# Designing a minibinder against a Bacillota amidase

The target is an N-acetylmuramoyl-L-alanine amidase from Bacillota, a type of enzyme that cleaves bacterial cell wall peptidoglycan.

Target sequence, possibly a single domain: MKIKDCWLTPNRWSRPQRRLPTIKGIVIHWVANPNTTAEANRNFFESRKTGDKGFGSAHEIIGNQGEIIRCIPEHEMAYHVGSKSYQKEGIKRLSTYPNNCTYGIECCHTDRAGRMKQATVVTLIERLAILCNRWQLNPLTDLYLHQEIVGWKDCHRWWVNNPDDWQALKWLVKAKMDTGETSMDFK

Starting binder, 91 residues: KEDEEDDDDDEKDKKDYEKKMKLLKSALKFLRELKKDGKDDDDDGSESGEKVFDELEKILLRMKRKFKKLFRKHTDDKDDKKDDKKDDRKD

Predicted structure:
Amino acid sequence: MKIKDCWLTPNRWSRPQRRLPTIKGIVIHWVANPNTTAEANRNFFESRKTGDKGFGSAHEIIGNQGEIIRCIPEHEMAYHVGSKSYQKEGIKRLSTYPNNCTYGIECCHTDRAGRMKQATVVTLIERLAILCNRWQLNPLTDLYLHQEIVGWKDCHRWWVNNPDDWQALKWLVKAKMDTGETSMDFK
Amino acid sequence: KEDEEDDDDDEKDKKDYEKKMKLLKSALKFLRELKKDGKDDDDDGSESGEKVFDELEKILLRMKRKFKKLFRKHTDDKDDKKDDKKDDRKD
């Protein structure tokens, strides 16, 4: 799993350098632009610094070869789930402003349905297992789709339209966290 | 307080087992389809992907066996063999 740090230039539109004091969940997004690279999507967030492309960013992007580009350090807030209103059920374990307590991961994909390359999904599973262990998150309850938080957005489209696969993904992250462990609790 | 079991508890346990088994089977299916989709990938960093799939599949199969064993043990223990308070029933 290749991880490269390509931090955005500090700016009010994509990297405000506000503190992210506690991570209560991880939100999975798609980049929404088929066949674009992780680097191209990082550069799009960077281009927001001019102020004519609106707000938006994420902490990291997983590319079609399973590579990770980190855009924003994990102790800083990203603009990845902003909304005027939120689903009460979706934020009950988070906060009234989910950007202040969540880490955002973007997935590259190959078509308009959001289908991902195998390498992207493998890296997503491995990365989520590492992060859930690091932050003591339960992948069965603390992984979110953007839509689950805001209620209306078609993001991540593949997982939104394939909910059995989304549940399978959570179970695979749980299983990956348990590699090298001798005891399991399936509660 | 009689020696009868509540059939609602048995029905709930069966539904919980079936739900968990469905989720595990779905995860195995998803993993196998994901493995099949990447057969023609040969780019850098893809070499370890097959090891990850084999590792995850082995763990999911172990979880399936463990969960199936726990469910059978639960239903088999329904015939209490060592309760000192309620054991002597005629039937």
């Amino acid at each position: 799993m290749k991880i490269k740090d390509c931090w955005l230039t500090p700016n009010r539109w994509s990297r405000p350098q506000r503190r992210l004091p506690t991570i209560k969940g991880i939100v999975i997004h798609w980049v929404a632009n088929p066949n674009t690279t992780a680097e191209a999507n990082r550069n799009f967030f960077e281009s927001r610094k001019t102020g004519d492309k609106g707000f938006g960013s994420a902490h990291e992007i997983i590319g079609n070869q399973g590579e990770i580009i980190r855009c924003i350090p994990e102790h800083e807030m990203a603009y990845h789930v902003g909304s005027k209103s939120y689903q009460k059920e979706g934020i009950k374990r988070l906060s009234t402003y989910p950007n202040n307590c969540t880490y955002g991961i973007e997935c590259c994909h190959t078509d308009r349905a959001g289908r991902m390359k195998q390498a992207t999904v493998v890296t997503l599973i491995e990365r989520l297992a590492i992060l859930c262990n690091r932050w003591q998150l339960n992948p069965l309850t603390d992984l979110y789709l953007h839509q689950e938080i805001v209620g209306w957005k078609d993001c991540h489209r593949w997982w939104v339209n394939n909910p059995d696969d989304w549940q399978a993904l959570k179970w695979l992250v749980k299983a990956k966290m348990d590699t090298g462990e001798t005891s399991m609790d399936f509660k | 307080k009689e020696d009868e079991e509540d059939d609602d508890d048995d029905e709930k346990d069966k539904k919980d087992y079936e739900k968990k088994m469905k989720l595990l089977k779905s995860a195995l299916k998803f993993l196998r389809e994901l493995k099949k989709d990447g057969k023609d990938d040969d780019d850098d960093g893809s070499e370890s992907g097959e090891k990850v799939f084999d590792e995850l599949e082995k763990i999911l199969l172990r979880m399936k066996r463990k969960f199936k064993k726990l469910f059978r043990k639960h239903t088999d223990d329904k015939d209490d063999k060592k309760d000192d308070k309620k054991d002597d029933r005629k039937d």

The site is helical and includes the target's Gln118, Val121, Val122, Ala168, Trp171, Leu172 and Lys176. The binder meets it mainly with two helices. All structures and outcomes here are computed predictions, unverified by experiment.

Each variant is built on, and compared with, the template: the best design so far. Mutations always refer to the binder.

## Leu24Met, Phe30Pro and Leu60Tyr

Were the binder to carry these mutations, how would it fare against the template?

Result: Likely far worse, with no reliable placement on the target. In the template, Phe30 nestles among the target's Val121, Trp159, Asp165, Ala168 and Leu172, while Leu24 meets Trp171 and Leu60 meets Leu172. Proline removes the ring and may disrupt the first helix, though all three mutations could contribute.

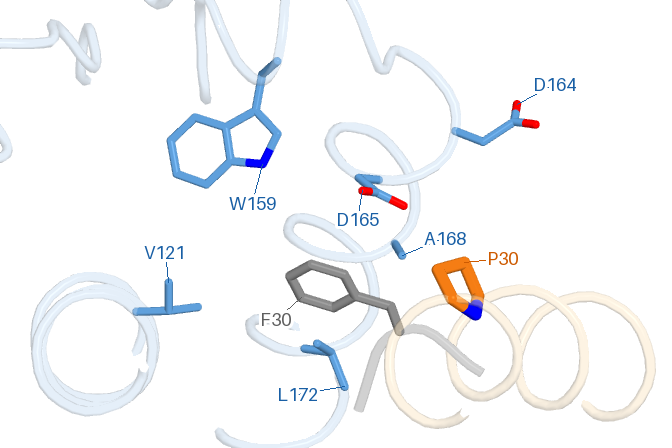
Phe30Pro near the target's Val121, Trp159 and Leu172, with the old side chain gray, the new one orange and target residues blue. Here and below, any dashes link polar atoms that lie close in one sampled model; some don't hold up in repeat predictions, and the text doesn't count them.

## Leu23Ile and Lys66Met

True or false: this variant would outperform the template.

Result: False, it is predicted to underperform. Ile23 keeps the target's Trp171 and adds Gln167, and Met66 reaches the target's Met184. However, binder Leu24 loses Trp171 and Leu34 stops packing against Gln118, which may outweigh the gains.

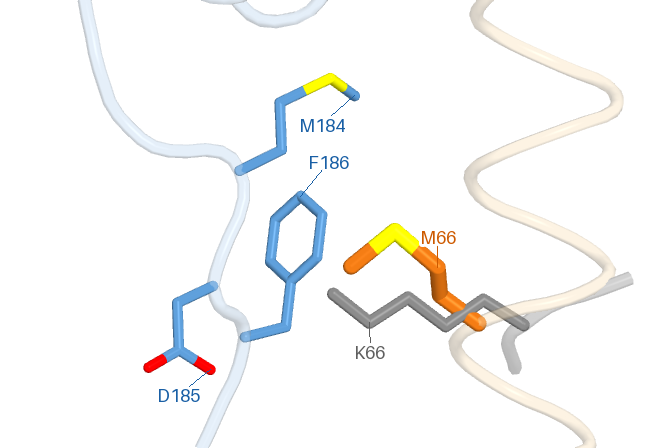
Lys66Met beside the target's Met184 and Phe186.

## Phe53Gln and Glu55Asp

Could these mutations give the binder a tighter hold?

Result: No, the modelled hold stays similar. Gln53 lies against the target's Gln118 and Val122, as phenylalanine does, and adds a hydrogen bond to Gln118. The shorter Asp55 loses the salt bridge to the target's Lys176. These effects may cancel, or both may be small.

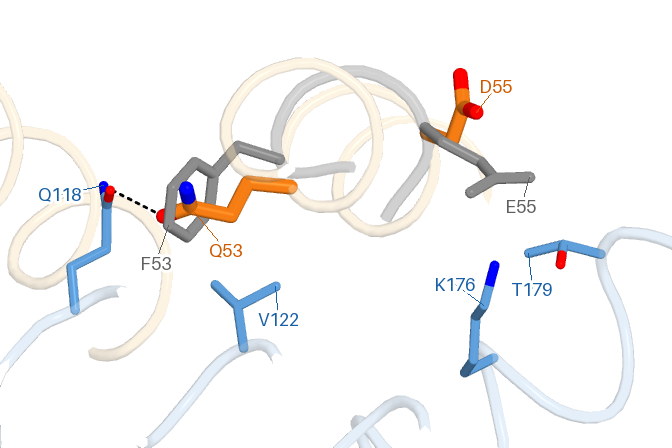
Phe53Gln and Glu55Asp with the target's Gln118, Val122 and Lys176.

## Phe53Asn and Leu56Gln

Does this variant gain or lose affinity?

Result: It loses much predicted affinity, and its position becomes uncertain. Leu56 normally rests against the target's Leu172, Ala175 and Lys176, where a polar amide probably fits poorly. Since position 53 tolerates glutamine, Leu56Gln is the likelier cause, although it is not tested alone.

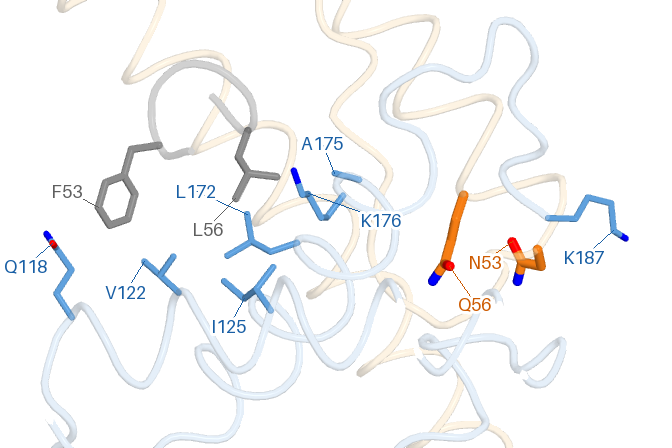
Leu56Gln and Phe53Asn laid onto the template's pose, near the target's Val122, Leu172 and Lys176.

## Leu24Ala, Phe53Thr and Glu55Asp

Would these mutations help or hurt the interaction?

Result: Neither, really, according to the prediction. Ala24 lets go of the target's Trp171, Thr53 only grazes Val122, and Asp55 again misses Lys176. Binder Leu56 picks up the target's Ile125. The lost contacts therefore look dispensable in this combination.

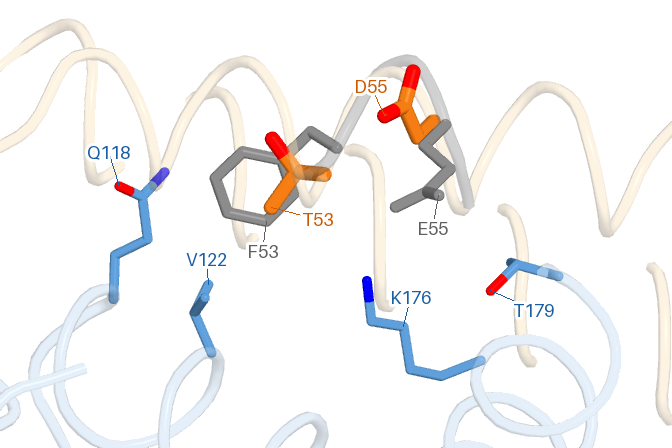
Phe53Thr and Glu55Asp with the target's Gln118, Val122 and Lys176.

## Asp9His, Asp13Ala and Phe53Thr

How would a binder with these mutations compare with the template?

Result: Likely better, and it becomes the new template. The contacts do not explain why: positions 9 and 13 make no lasting contact with the target before or after, and Thr53 gives up most of phenylalanine's packing. Removing two aspartates might steady the binder's acidic first helix.

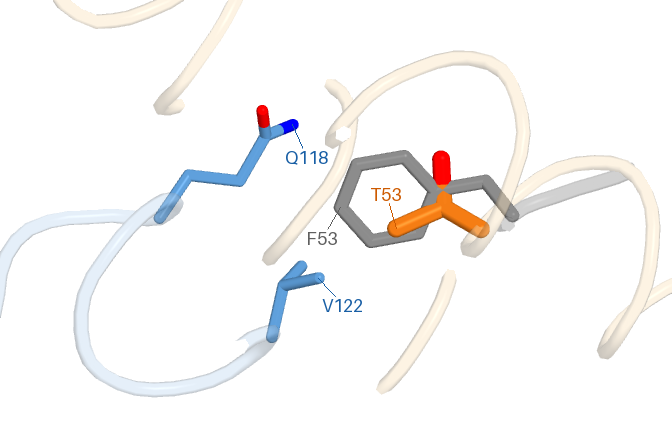
Phe53Thr opposite the target's Gln118 and Val122.

## Gly45Val, Val52Asp and Leu70Lys

True or false: this variant would bind better than the template.

Result: False, it is expected to bind worse. Val52 packs against the target's Val122 and Glu126, whereas Asp52 keeps only Val122. A negative charge near a hydrophobic side chain and a glutamate is plausibly unfavorable. Val45, in the binder's loop, only brushes the target, and position 70 stays out of contact.

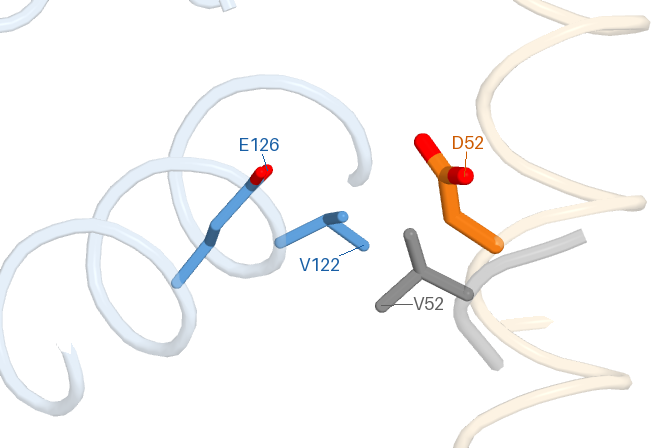
Val52Asp beside the target's Val122 and Glu126.

## Leu31Trp and Asp37Trp

Could two tryptophans tighten the hold?

Result: No, the predicted hold is much looser. Trp31 extends a light touch on the target's Leu172 into packing with Ile125 and Leu172. Trp37 reaches the target's Arg115, Met116 and Trp158, where aspartate has no steady partner. Yet the binder shifts and Glu55 loses its salt bridge, suggesting that the bulky rings disturb the overall fit.

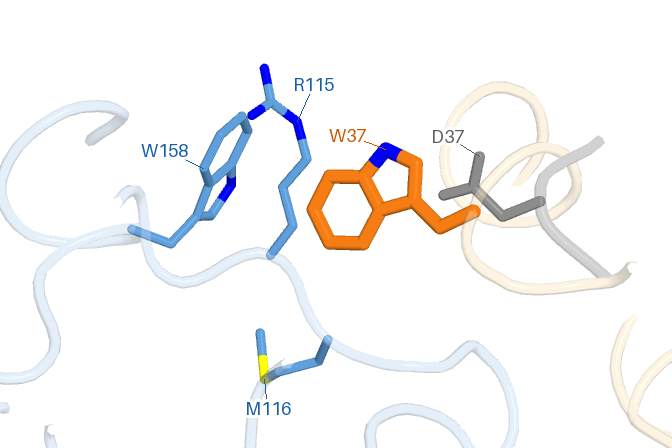
Asp37Trp with the target's Arg115, Met116 and Trp158.

## Phe30His, Glu55Leu and Ile59Asn

Does affinity rise or fall with these mutations?

Result: Computed affinity falls sharply, and no dependable arrangement emerges. Histidine is smaller and more polar than Phe30, so it probably suits that largely hydrophobic pocket less well. The variant also replaces the partner of the target's Lys176 and makes position 59, near Ala175, polar.

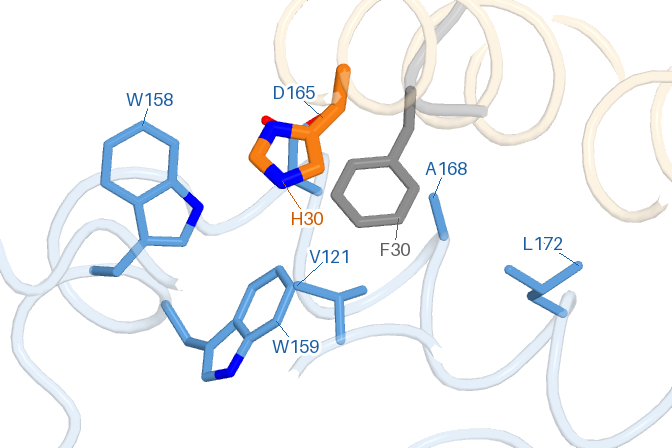
Phe30His among the target's Val121, Trp159, Ala168 and Leu172.

## Leu23Phe, Lys35Ser and Gly49Ser

Would this combination help or hurt?

Result: It is predicted to hurt badly, leaving the binding geometry unresolved. In the template, Leu23 lies against the target's Trp171, while Lys35 and Gly49 skim Gln118. Phenylalanine might crowd the tryptophan, but the three effects cannot be separated.

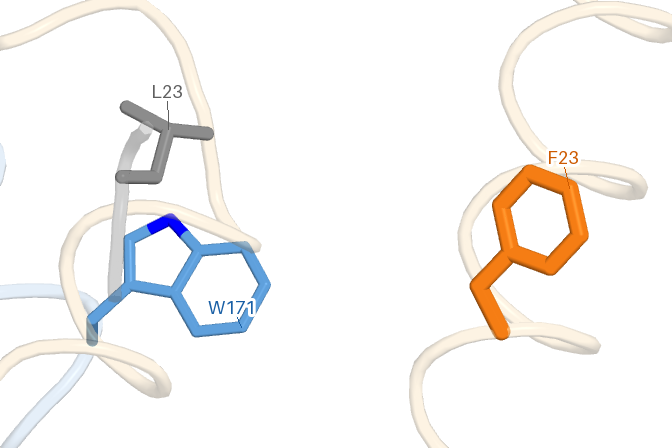
Leu23Phe laid onto the template's pose, beside the target's Trp171.

## Asp44Glu, Gly49Ile and Glu55Ala

Were the binder to carry these mutations, how would it fare?

Result: Likely far worse. Ile49 presses against the target's Gln118 and Val122, Ala55 trades the Lys176 salt bridge for contact with Ala175, and Glu44 remains unengaged. The binder moves, separating its Phe30 from Ala168, Val52 from Glu126 and Leu56 from Lys176. Isoleucine may act as a wedge where glycine allows a close approach.

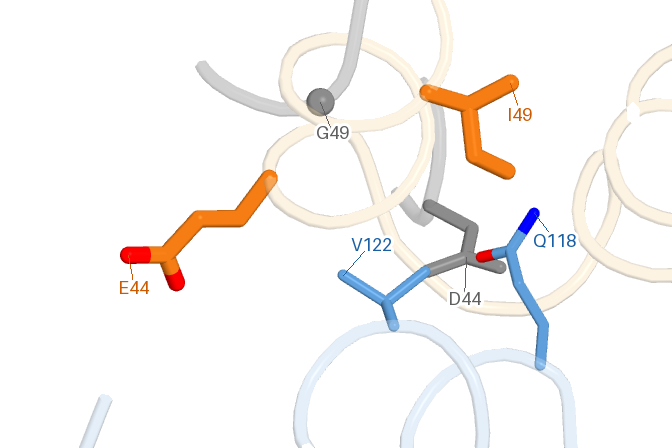
Gly49Ile and Asp44Glu with the target's Gln118 and Val122, the old binder laid onto the new pose.

## Leu23Met and Lys35Leu

True or false: this pair would outperform the template.

Result: False, it is predicted to fall far behind, without a well-defined complex. Methionine is a mild replacement beside the target's Trp171, and Lys35 has only slight contact with Gln118. These contacts do not explain so large a loss.

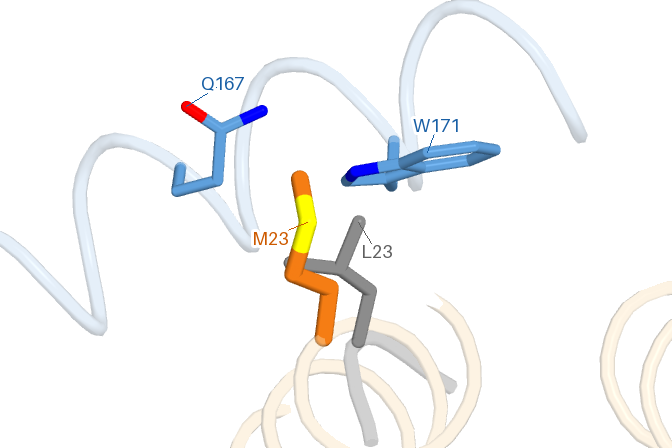
Leu23Met near the target's Gln167 and Trp171.

## Lys35Leu, Glu50Met and Leu56Ile

Could these mutations strengthen the grip?

Result: No, the expected grip is far weaker, and the binder's placement is unclear. Isoleucine branches closer to the backbone and may not reproduce Leu56's fit against the target's Ile125, Leu172 and Lys176. Two charged residues near the target's Gln118 also turn hydrophobic. Every variant replacing Lys35 does poorly, though each carries other mutations.

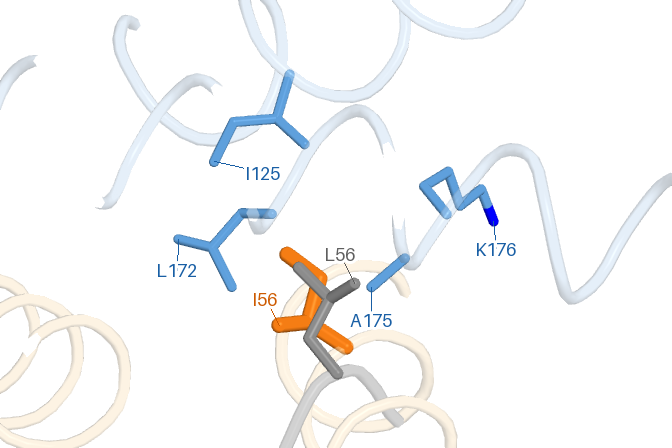
Leu56Ile among the target's Ile125, Leu172 and Lys176.

## Ser26Arg and Asp43Glu

Does this variant gain or lose affinity?

Result: Neither; predicted affinity is conserved, and the template stays. Arg26 turns serine's faint contact with the target's Asp164 into a salt bridge, and binder Phe67 gains Trp171. Glu43 remains unengaged. Water may compete with the new charge pair, limiting its value.

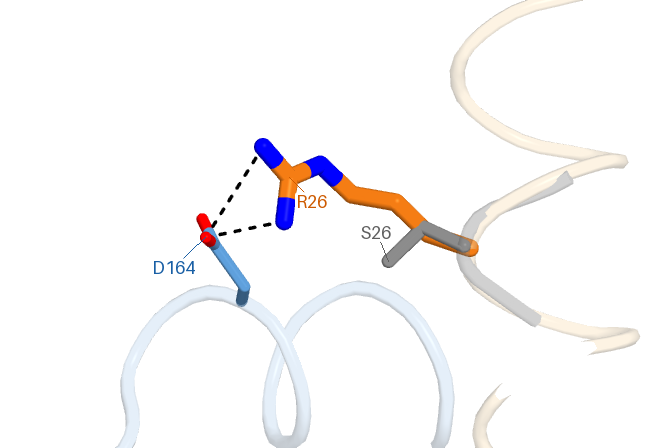
Ser26Arg beside the target's Asp164.

## Leu23Gln and Thr53Leu

Would these mutations help or hurt the interaction?

Result: They are predicted to help greatly, and the variant becomes the template. Gln23 keeps leucine's packing against the target's Trp171, adds a hydrogen bond to it and reaches Gln167. Leu53 restores the packing against the target's Gln118 and Val122 that threonine largely lacks. Either or both may drive the gain, which comes despite the loss of Glu55's salt bridge.

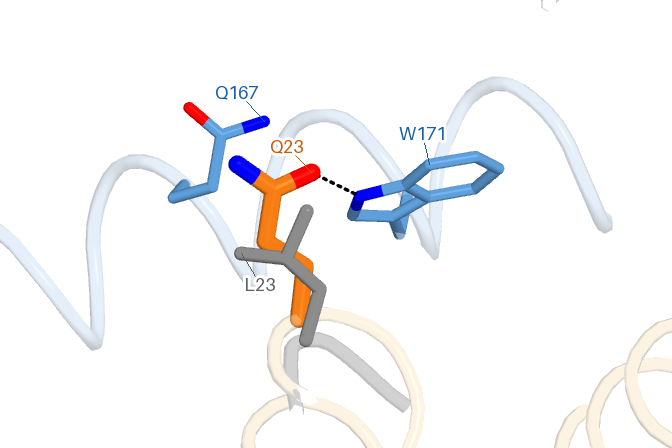
Leu23Gln with the target's Gln167 and Trp171.

## The best design

This last variant is the best overall, with a confidently modelled interface and far better predicted binding than the start. It carries Asp9His, Asp13Ala, Leu23Gln and, by way of threonine, Phe53Leu.

Final sequence: KEDEEDDDHDEKAKKDYEKKMKQLKSALKFLRELKKDGKDDDDDGSESGEKVLDELEKILLRMKRKFKKLFRKHTDDKDDKKDDKKDDRKD

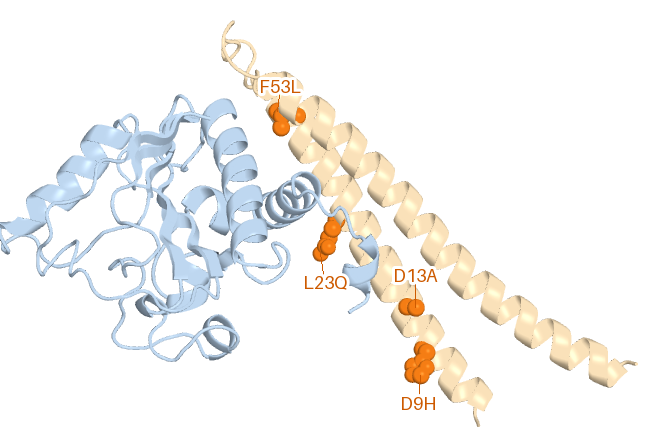
The whole final complex, with the target pale blue, the binder pale orange and side chains that differ from the start as orange spheres.

## What the target wants

The predictions favor a hydrophobic core: binder Phe30 in the pocket around the target's Val121, Trp159 and Leu172, with Leu56 and Leu60 against Leu172 and Ala175. Binder Leu34, Val52 and Leu53 cover the Gln118 to Val122 stretch, although position 53 also accepts polar residues. At the target's Trp171, the favored design combines nonpolar packing from Leu24, Leu60 and Met63 with a hydrogen-bonding glutamine at 23.

Because mutations come in groups, the cautions are inferences. The predictions favor keeping Phe30, Leu56, Lys35 and the small Gly49, and avoiding aspartate at 52 or paired tryptophans at 31 and 37. Salt bridges to the target's Lys176 and Asp164 appear optional, and extra contacts are a poor trade when they displace the core.